# Fitting a helical minibinder to a tail fiber protein

How can two helices cover a surface that mixes oily side chains with charged groups and exposed loop backbone? This site on an Enterobacterales tail fiber protein poses that problem, since burying polar atoms is costly unless they find partners. All structures and outcomes here are computed rather than measured.

Target sequence: MPFARYFCIFINVGLGEGSALPVGVPVPWPSATPPAGWLKCNGAPFTTSQYPKLATVYPSGVLPDLRGEFLRGWDDGRGVDVGRAILSSQGDAIRNITGKFGNAQLYPAANTDGAFVGSDNVSQTNGLTQSSPGTGNGSVNFRFDASAVVPVASENRPRNVAFNYIVRAA

Starting binder, the first working design: HKSMAEIQAEAEAIMEEIQEAMEADMEEEFQNMMAQLQEAGGNGKRNQEIIQETMKRMTRKLKAYYKLWQDNNKETAKALEEAMKS

The predicted pose of the binder on its target:
């Protein structure tokens, strides 16, 4: 379903203080130019004396940069996103993928690249020689670790900023 | 129109699907490598060729999956911005 611009009646009706949204709640806007009295969430500082109510919500005097960010519910002790401060940002990640195999005989040498990490350990096995057909100098162990080439975490996630989601109850 | 919650839920499902496909493909690469090593019969030079080609392919695929991951997240972020224009 395509997303479309919405009519102005909703915008005009919802602009009253405390009637639709508290000051400081980010909202979508269907054009590049915000209406009078609104600021972009693009990481810019704002003059706190000019916007005192906004400053009570963002006391740093700086708006979050929400461009390209997902909004993620603040963990608040739930244990899904441990230790996250509200309004903090977090990079994207996949869950890690690791694997090991070893005891592969190689000749003339073992090399690793990319997502294969750790030492290029050549496990010298007593009694091994180079006389076997296609022989190497011993056994080699390898480790695949996706974290060497991509960001990883204990969970899949896009880049995000933590917000405490709320709902009007009355 | 899809709500922001529906768009996020779909994005989470797609991210999990990509993760699972990536894990399965890496496992398949590992199994294919082991079969090739078995066929090589302990030939060290052939073993080196098999492992190096597998390393290159697995790394290339991992980066491709991550790019797909990032592209999907960018598409989702655009969809969320459009839903925010509601």
């Amino acid at each position: 379903m395509p997303f479309a611009r919405y009519f102005c009646i909703f915008i005009n009706v919802g602009l009253g203080e405390g009637s639709a949204l508290p000051v400081g709640v980010p909202v979508p806007w269907p054009s590049a130019t915000p209406p009078a009295g609104w600021l972009k969430c693009n990481g810019a500082p704002f003059t706190t004396s000019q916007y005192p109510k906004l400053a009570t919500v963002y006391p740093s005097g700086v708006l979050p940069d929400l461009r390209g960010e997902f909004l993620r519910g603040w963990d608040d002790g739930r244990g899904v996103d441990v230790g996250r401060a509200i309004l903090s940002s977090q990079g994207d990640a996949i869950r890690n993928i690791t694997g090991k195999f070893g005891n592969a005989q190689l000749y003339p040498a073992a090399n690793t690249d990319g997502a294969f990490v750790g030492s290029d350990n050549v496990s010298q096995t007593n009694g091994l020689t180079q006389s076997s057909p296609g022989t190497g100098n011993g056994s080699v162990n390898f480790r695949f670790d996706a974290s060497a080439v991509v960001p990883v975490a204990s969970e899949n996630r896009p880049r995000n900023v933590a917000f405490n989601y709320i709902v009007r109850a009355a | 129109h899809k709500s922001m919650a529906e768009i996020q839920a779909e994005a989470e499902a797609i991210m999990e699907e990509i993760q699972e496909a990536m894990e399965a493909d890496m496992e398949e690469e590992f199994q294919n490598m082991m079969a090739q090593l078995q066929e090589a019969g302990g030939n060290g030079k052939r073993n080196q060729e098999i492992i190096q080609e597998t390393m290159k392919r697995m790394t290339r695929k991992l980066k491709a999956y991550y790019k797909l991951w990032q592209d999907n997240n960018k598409e989702t972020a655009k969809a969320l911005e459009e839903a925010m224009k509601s």

Mutations are always in the 86-residue binder, and the partners they touch belong to the target.

## Glu23 to Tyr, Gln70 to Asn, Glu82 to Met

Glu23 rests against target Ile97, Gln70 grazes Asp92, and Glu82 has no steady partner. Do these mutations make the binder stick better?

No, predicted binding is worse. The mutant has no reliable placement on the target, so contacts cannot explain the loss.

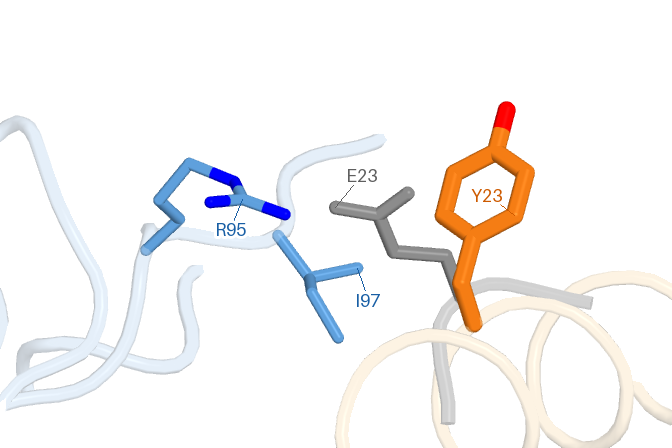
Glu23 to Tyr near target Arg95 and Ile97, with the old side chain gray, the new one orange and target residues blue. The close-ups each come from a single predicted structure, whose polar contacts are dashed; the text goes by what most predictions agree on, which may be fewer bonds.

## Ile7 to Phe, Met22 to Phe, Tyr66 to Leu, Ala79 to Val

Tyr66 hydrogen-bonds to target Asp92 and lies against Val150 and Pro151. Met22 touches Ile94 and Ile97, while Ile7 and Ala79 lack steady partners. Does this mutant bind better?

No, it is predicted to be far worse, and no dependable arrangement emerges. Leucine cannot replace tyrosine's hydrogen bond, which may contribute.

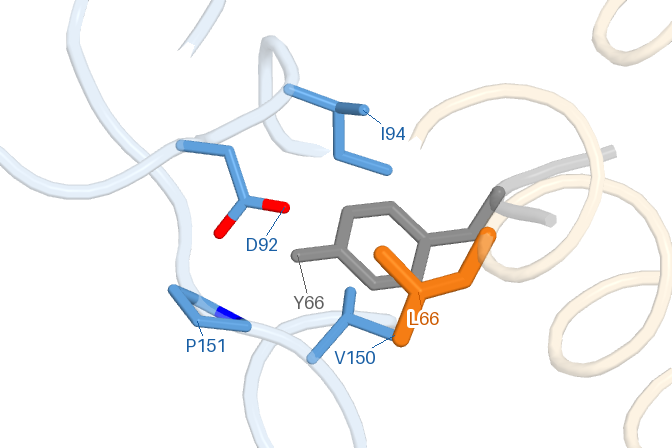
Tyr66 to Leu beside target Asp92, Val150 and Pro151.

## Glu16 to Ala, Gln48 to Asp

Glu16 forms a salt bridge with target Arg95 and a hydrogen bond with Asn156. Gln48 touches Tyr107 and bonds to the Ala109 backbone. If built, would this mutant beat the working design?

Probably not; it is expected to fall short. Neither replacement keeps a steady contact, plausibly because alanine lacks the charge and aspartate lacks glutamine's reach and hydrogen-bond donor.

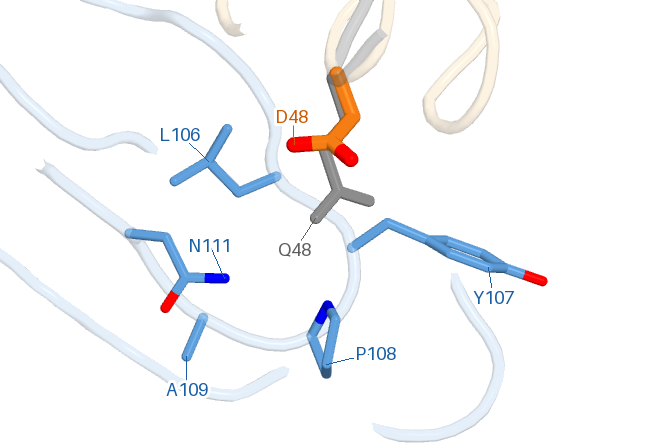
Gln48 to Asp near target Tyr107 and Ala109.

## His1 to Arg, Met55 to His

His1 has no steady partner, while Met55 nestles among target Thr112, Phe116 and Phe142. Are these mutations likely to reinforce the interaction?

No, they are predicted to undermine it. His55 keeps only Phe116, although contacts appear elsewhere, including binder Met34 against target Phe101. A polar ring probably suits this oily patch less than flexible methionine does.

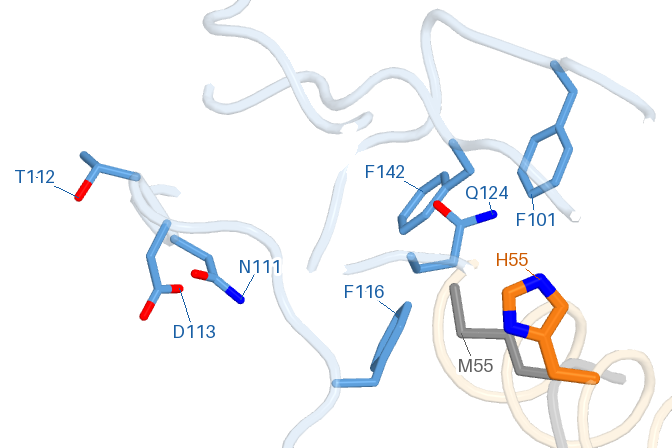
Met55 to His among target Thr112, Phe116 and Phe142.

## Met22 to Ala, Gln48 to Tyr, Ile51 to Val

Met22 touches target Ile94 and Ile97, Gln48 meets Tyr107 and Ala109, and Ile51 touches Phe101 and Phe142. Does this combination make the binder stick better?

Yes, predicted binding improves, and this becomes the working design. Tyr48 lies along Tyr107, Pro108 and Ala109, Val51 touches Leu106 and Phe142, and Ala22 only grazes Ile97. The broad ring may cover the loop better, though no mutation is tested alone.

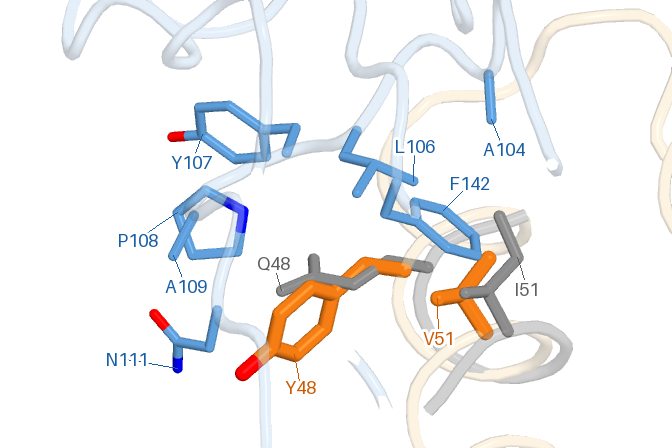
Gln48 to Tyr and Ile51 to Val near target Leu106, Tyr107, Pro108 and Phe142.

## Met55 to Ala, Tyr66 to Lys

Met55 contacts target Thr112, Phe116 and Phe142, while Tyr66 bonds to Asp92 and covers Val150 and Pro151. Does the binder do better with this pair?

No, predicted binding is far worse, with no trustworthy placement. Lysine could in principle pair with Asp92, but losing both the ring and methionine's bulk probably costs too much packing.

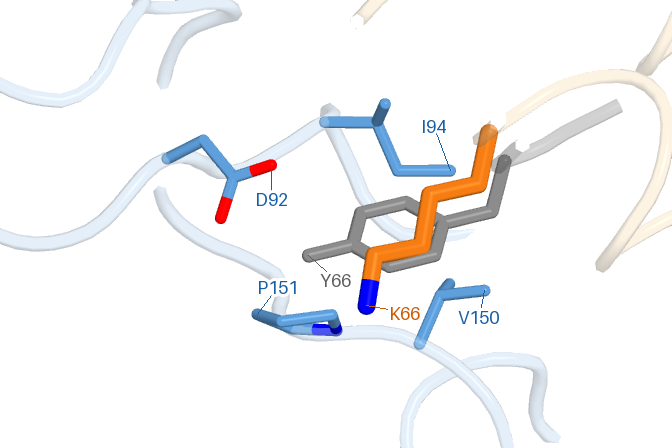
Tyr66 to Lys beside target Asp92, Val150 and Pro151.

## Leu37 to Lys, Asn73 to Ile

Leu37 brushes target Ala104, and Asn73 rests on Pro158. Would this mutant outperform the working design?

Probably not; its computed binding is weaker. Lys37 bonds to the backbone of Gly102 and Asn103, and Ile73 keeps Pro158. Among other shifts, binder Gly44 and Gln70 lose their hydrogen bonds to target Tyr107 and Asp92, which may outweigh the gains.

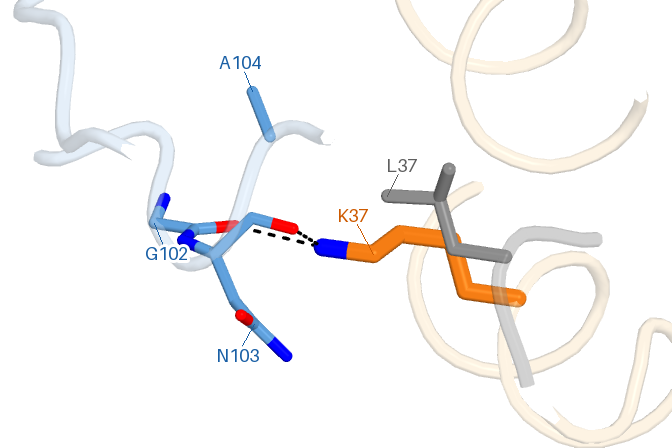
Leu37 to Lys near target Gly102, Asn103 and Ala104.

## Lys45 to Arg, Trp69 to Phe

Lys45 grazes target Tyr107, while Trp69 sits against Ala93, Ile94, Asn156 and Arg157. Is this pair likely to strengthen the interaction?

Yes, it is predicted to, and both mutations join the working design. Arg45 settles against Tyr107, Phe69 keeps tryptophan's partners, and binder Gln52 gains a hydrogen bond to target Asn111. Arginine's flat end may suit the aromatic neighbor, or the smaller ring may fit more easily.

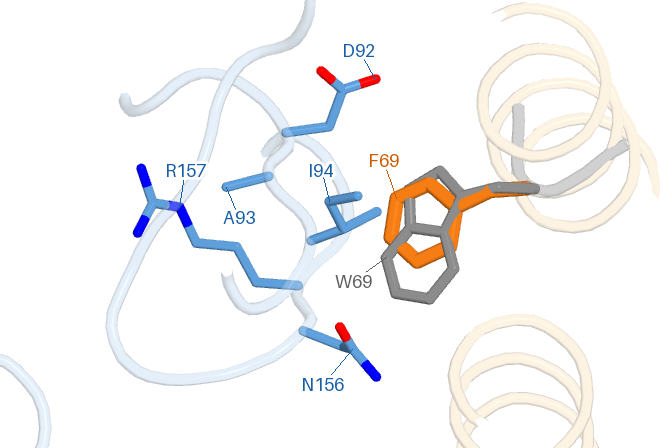
Trp69 to Phe among target Ala93, Ile94, Asn156 and Arg157.

## Gly41 to Ile, Gly44 to Met, Tyr48 to Trp

Gly41, in the loop between the helices, grazes target Pro133. Gly44 shares a backbone hydrogen bond with Tyr107, and Tyr48 covers that target loop and bonds to Asn111. Do larger residues help the binder stick?

No, predicted binding is far worse, and the placement is uncertain. The turn may need glycine's flexibility, or the added bulk may crowd the target.

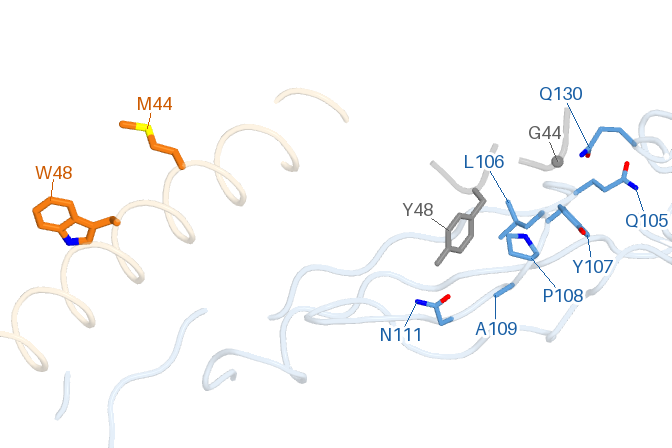
Tyr48 to Trp and Gly44 to Met, laid onto the earlier design's pose near target Tyr107 and Asn111.

## Phe30 to Met, Arg45 to Lys, Thr59 to Glu

Phe30 touches target Phe101, Arg45 touches Tyr107, and Thr59 sits on Gly114 while bonding to the Ala115 backbone. Does this mutant bind better?

No, it is predicted to bind worse. Met30 keeps Phe101, but Lys45 and Glu59 make only glancing contacts. Glutamate cannot donate a hydrogen bond as threonine does, which may be part of the cost.

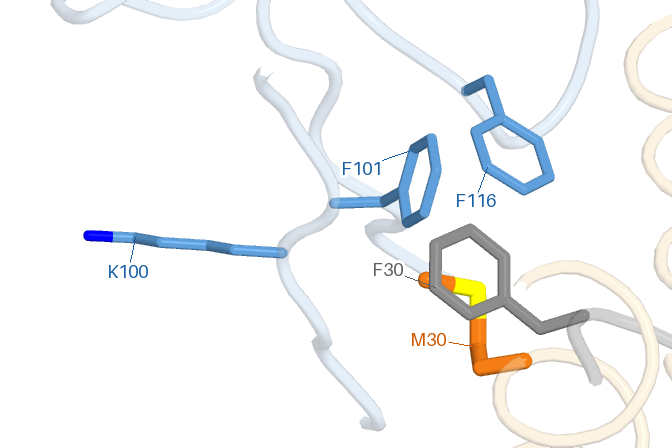
Phe30 to Met near target Lys100, Phe101 and Phe116.

## Met15 to Glu, Gly44 to Tyr, Val51 to Leu, Gln52 to Asn

Met15 touches target Arg157 and Pro158, and Val51 touches Phe142. Gly44 and Gln52 hydrogen-bond to Tyr107 and Asn111, respectively. If made, would this mutant beat the working design?

Probably not; it is expected to fall far short. Glu15 shifts to Asn156, Tyr44 touches Tyr107 without the backbone bond, and Asn52 has no steady partner. Leu51 adds Phe101 and Leu106, but extra packing apparently cannot make up for the lost hydrogen bonds.

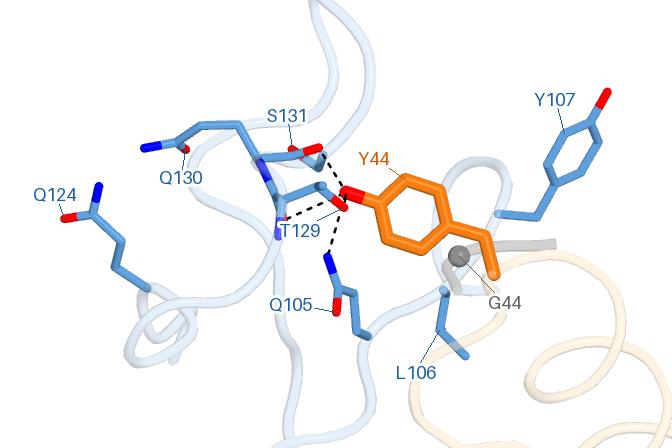
Gly44 to Tyr near target Gln105, Leu106 and Tyr107.

## Tyr48 to Phe, Tyr66 to Leu, Phe69 to Gln, Thr76 to Asn

Tyr48 and Tyr66 hydrogen-bond to target Asn111 and Asp92. Phe69 occupies the patch around Ile94, and Thr76 touches Phe70. Is this set likely to reinforce binding?

No, it is predicted to weaken it greatly, leaving no reliable arrangement. Lost hydroxyls and rings are plausible causes. Each mutant lacking Tyr66 fares far worse, though each carries other mutations too.

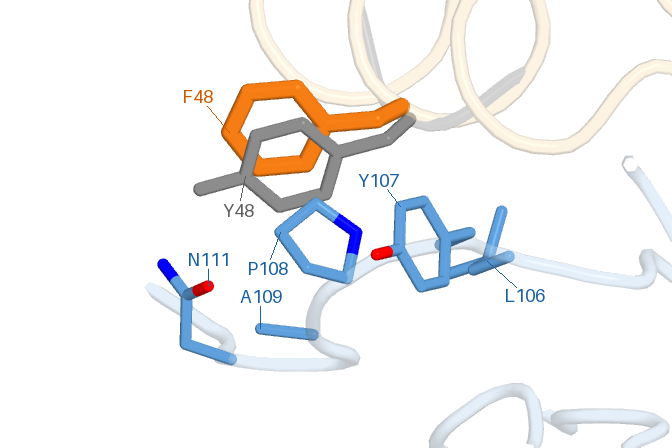
Tyr48 to Phe, laid onto the earlier design's pose near target Tyr107 and Asn111.

## Leu37 to Ile, Arg45 to Thr

Leu37 now rests on target Phe101, and Arg45 on Tyr107. Do these mutations make the binder stick better?

No, predicted binding stays roughly where it was, so the working design stands. Ile37 moves to Ala104, and Thr45 only brushes Tyr107. Arginine's contact therefore seems dispensable, unless isoleucine compensates.

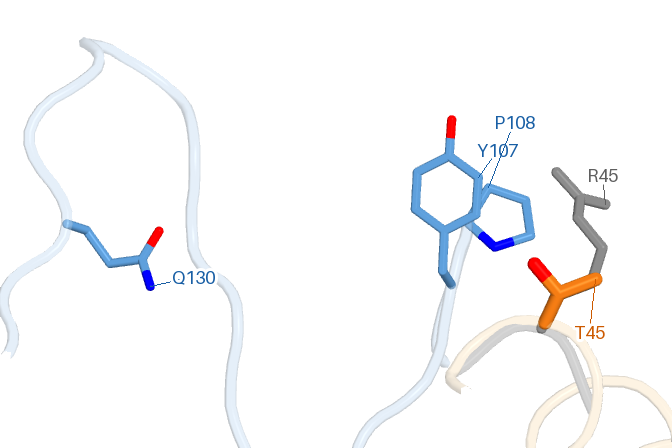
Arg45 to Thr near target Tyr107, Pro108 and Gln130.

## Gln19 to Asn, Phe30 to Leu, Asn73 to Ser

Gln19 bonds to the target Arg95 backbone and touches Asn156, Phe30 meets Phe101, and Asn73 meets Pro158. Does the binder do better with smaller side chains here?

No, computed binding is worse. Asn19 keeps its partners and adds a bond to Arg95, but Leu30 shifts to Phe116, Ser73 hardly reaches the target, and binder Gln52 loses a bond to Asn111. Looser packing may outweigh the polar gain.

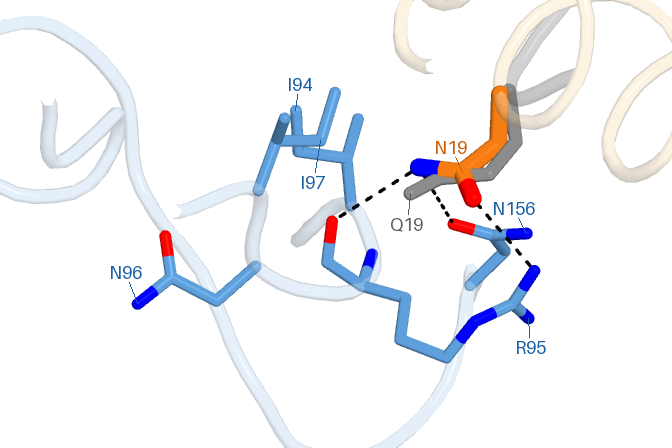
Gln19 to Asn beside target Arg95 and Asn156.

## Met33 to Val, Met34 to Gln, Lys63 to Leu, Glu81 to Ala

Both methionines touch target Phe101, Lys63 touches Val149, and Glu81 has no steady partner. Would this mutant surpass the working design?

Most likely, yes: predicted binding improves, and all four mutations are kept. Val33 retains Phe101, Gln34 bonds to the Gly102 backbone, Leu63 rests on Val149, and Ala81 remains unpartnered. The new bond and an oilier neighbor for Val149 may offset binder Gln52 losing Asn111 and Met55 losing Phe142.

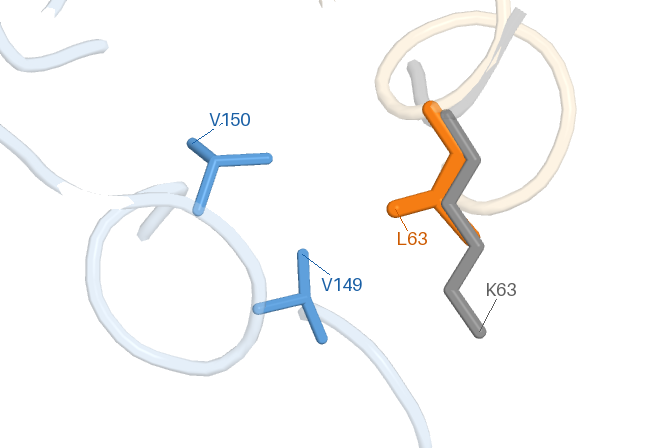
Lys63 to Leu beside target Val149 and Val150.

## What this target wants

The best design carries Met22 to Ala, Met33 to Val, Met34 to Gln, Lys45 to Arg, Gln48 to Tyr, Ile51 to Val, Lys63 to Leu, Trp69 to Phe and Glu81 to Ala. It is predicted to bind far better than the start, with a confidently modelled interface.

Final sequence: HKSMAEIQAEAEAIMEEIQEAAEADMEEEFQNVQAQLQEAGGNGRRNYEIVQETMKRMTRKLLAYYKLFQDNNKETAKALAEAMKS

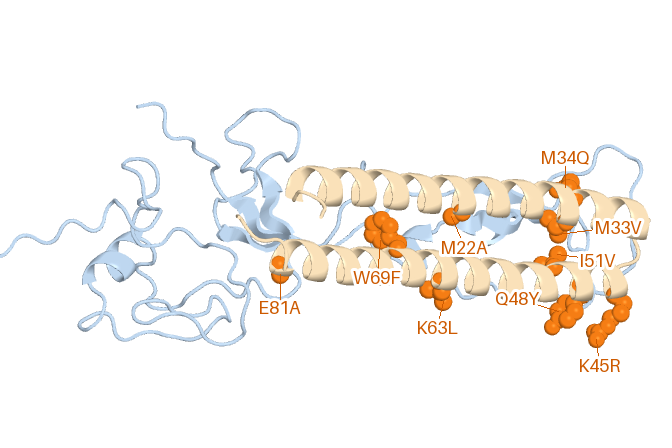
The final complex, with the target pale blue, the binder pale orange and mutated side chains as orange spheres.

The predictions favor aromatic residues along the binder: Phe30 at target Phe101, Tyr48 along the Tyr107 loop, Tyr66 bonding to Asp92, and Phe69 beside Ile94. Between them, nonpolar Val51, Met55, Met58, Leu62 and Leu63 cover the target's phenylalanines and Val149. The favored polar contacts pair binder Glu16 with target Arg95, and link binder Gln19, Gln34, Gly44, Asn47 and Thr59 to target backbone.

Because mutations come in groups, individual preferences remain inferences. Still, the predictions argue against replacing binder Tyr66, adding bulk at Gly44, making Met55 small or polar, or putting acidic side chains at positions 15, 48 and 59.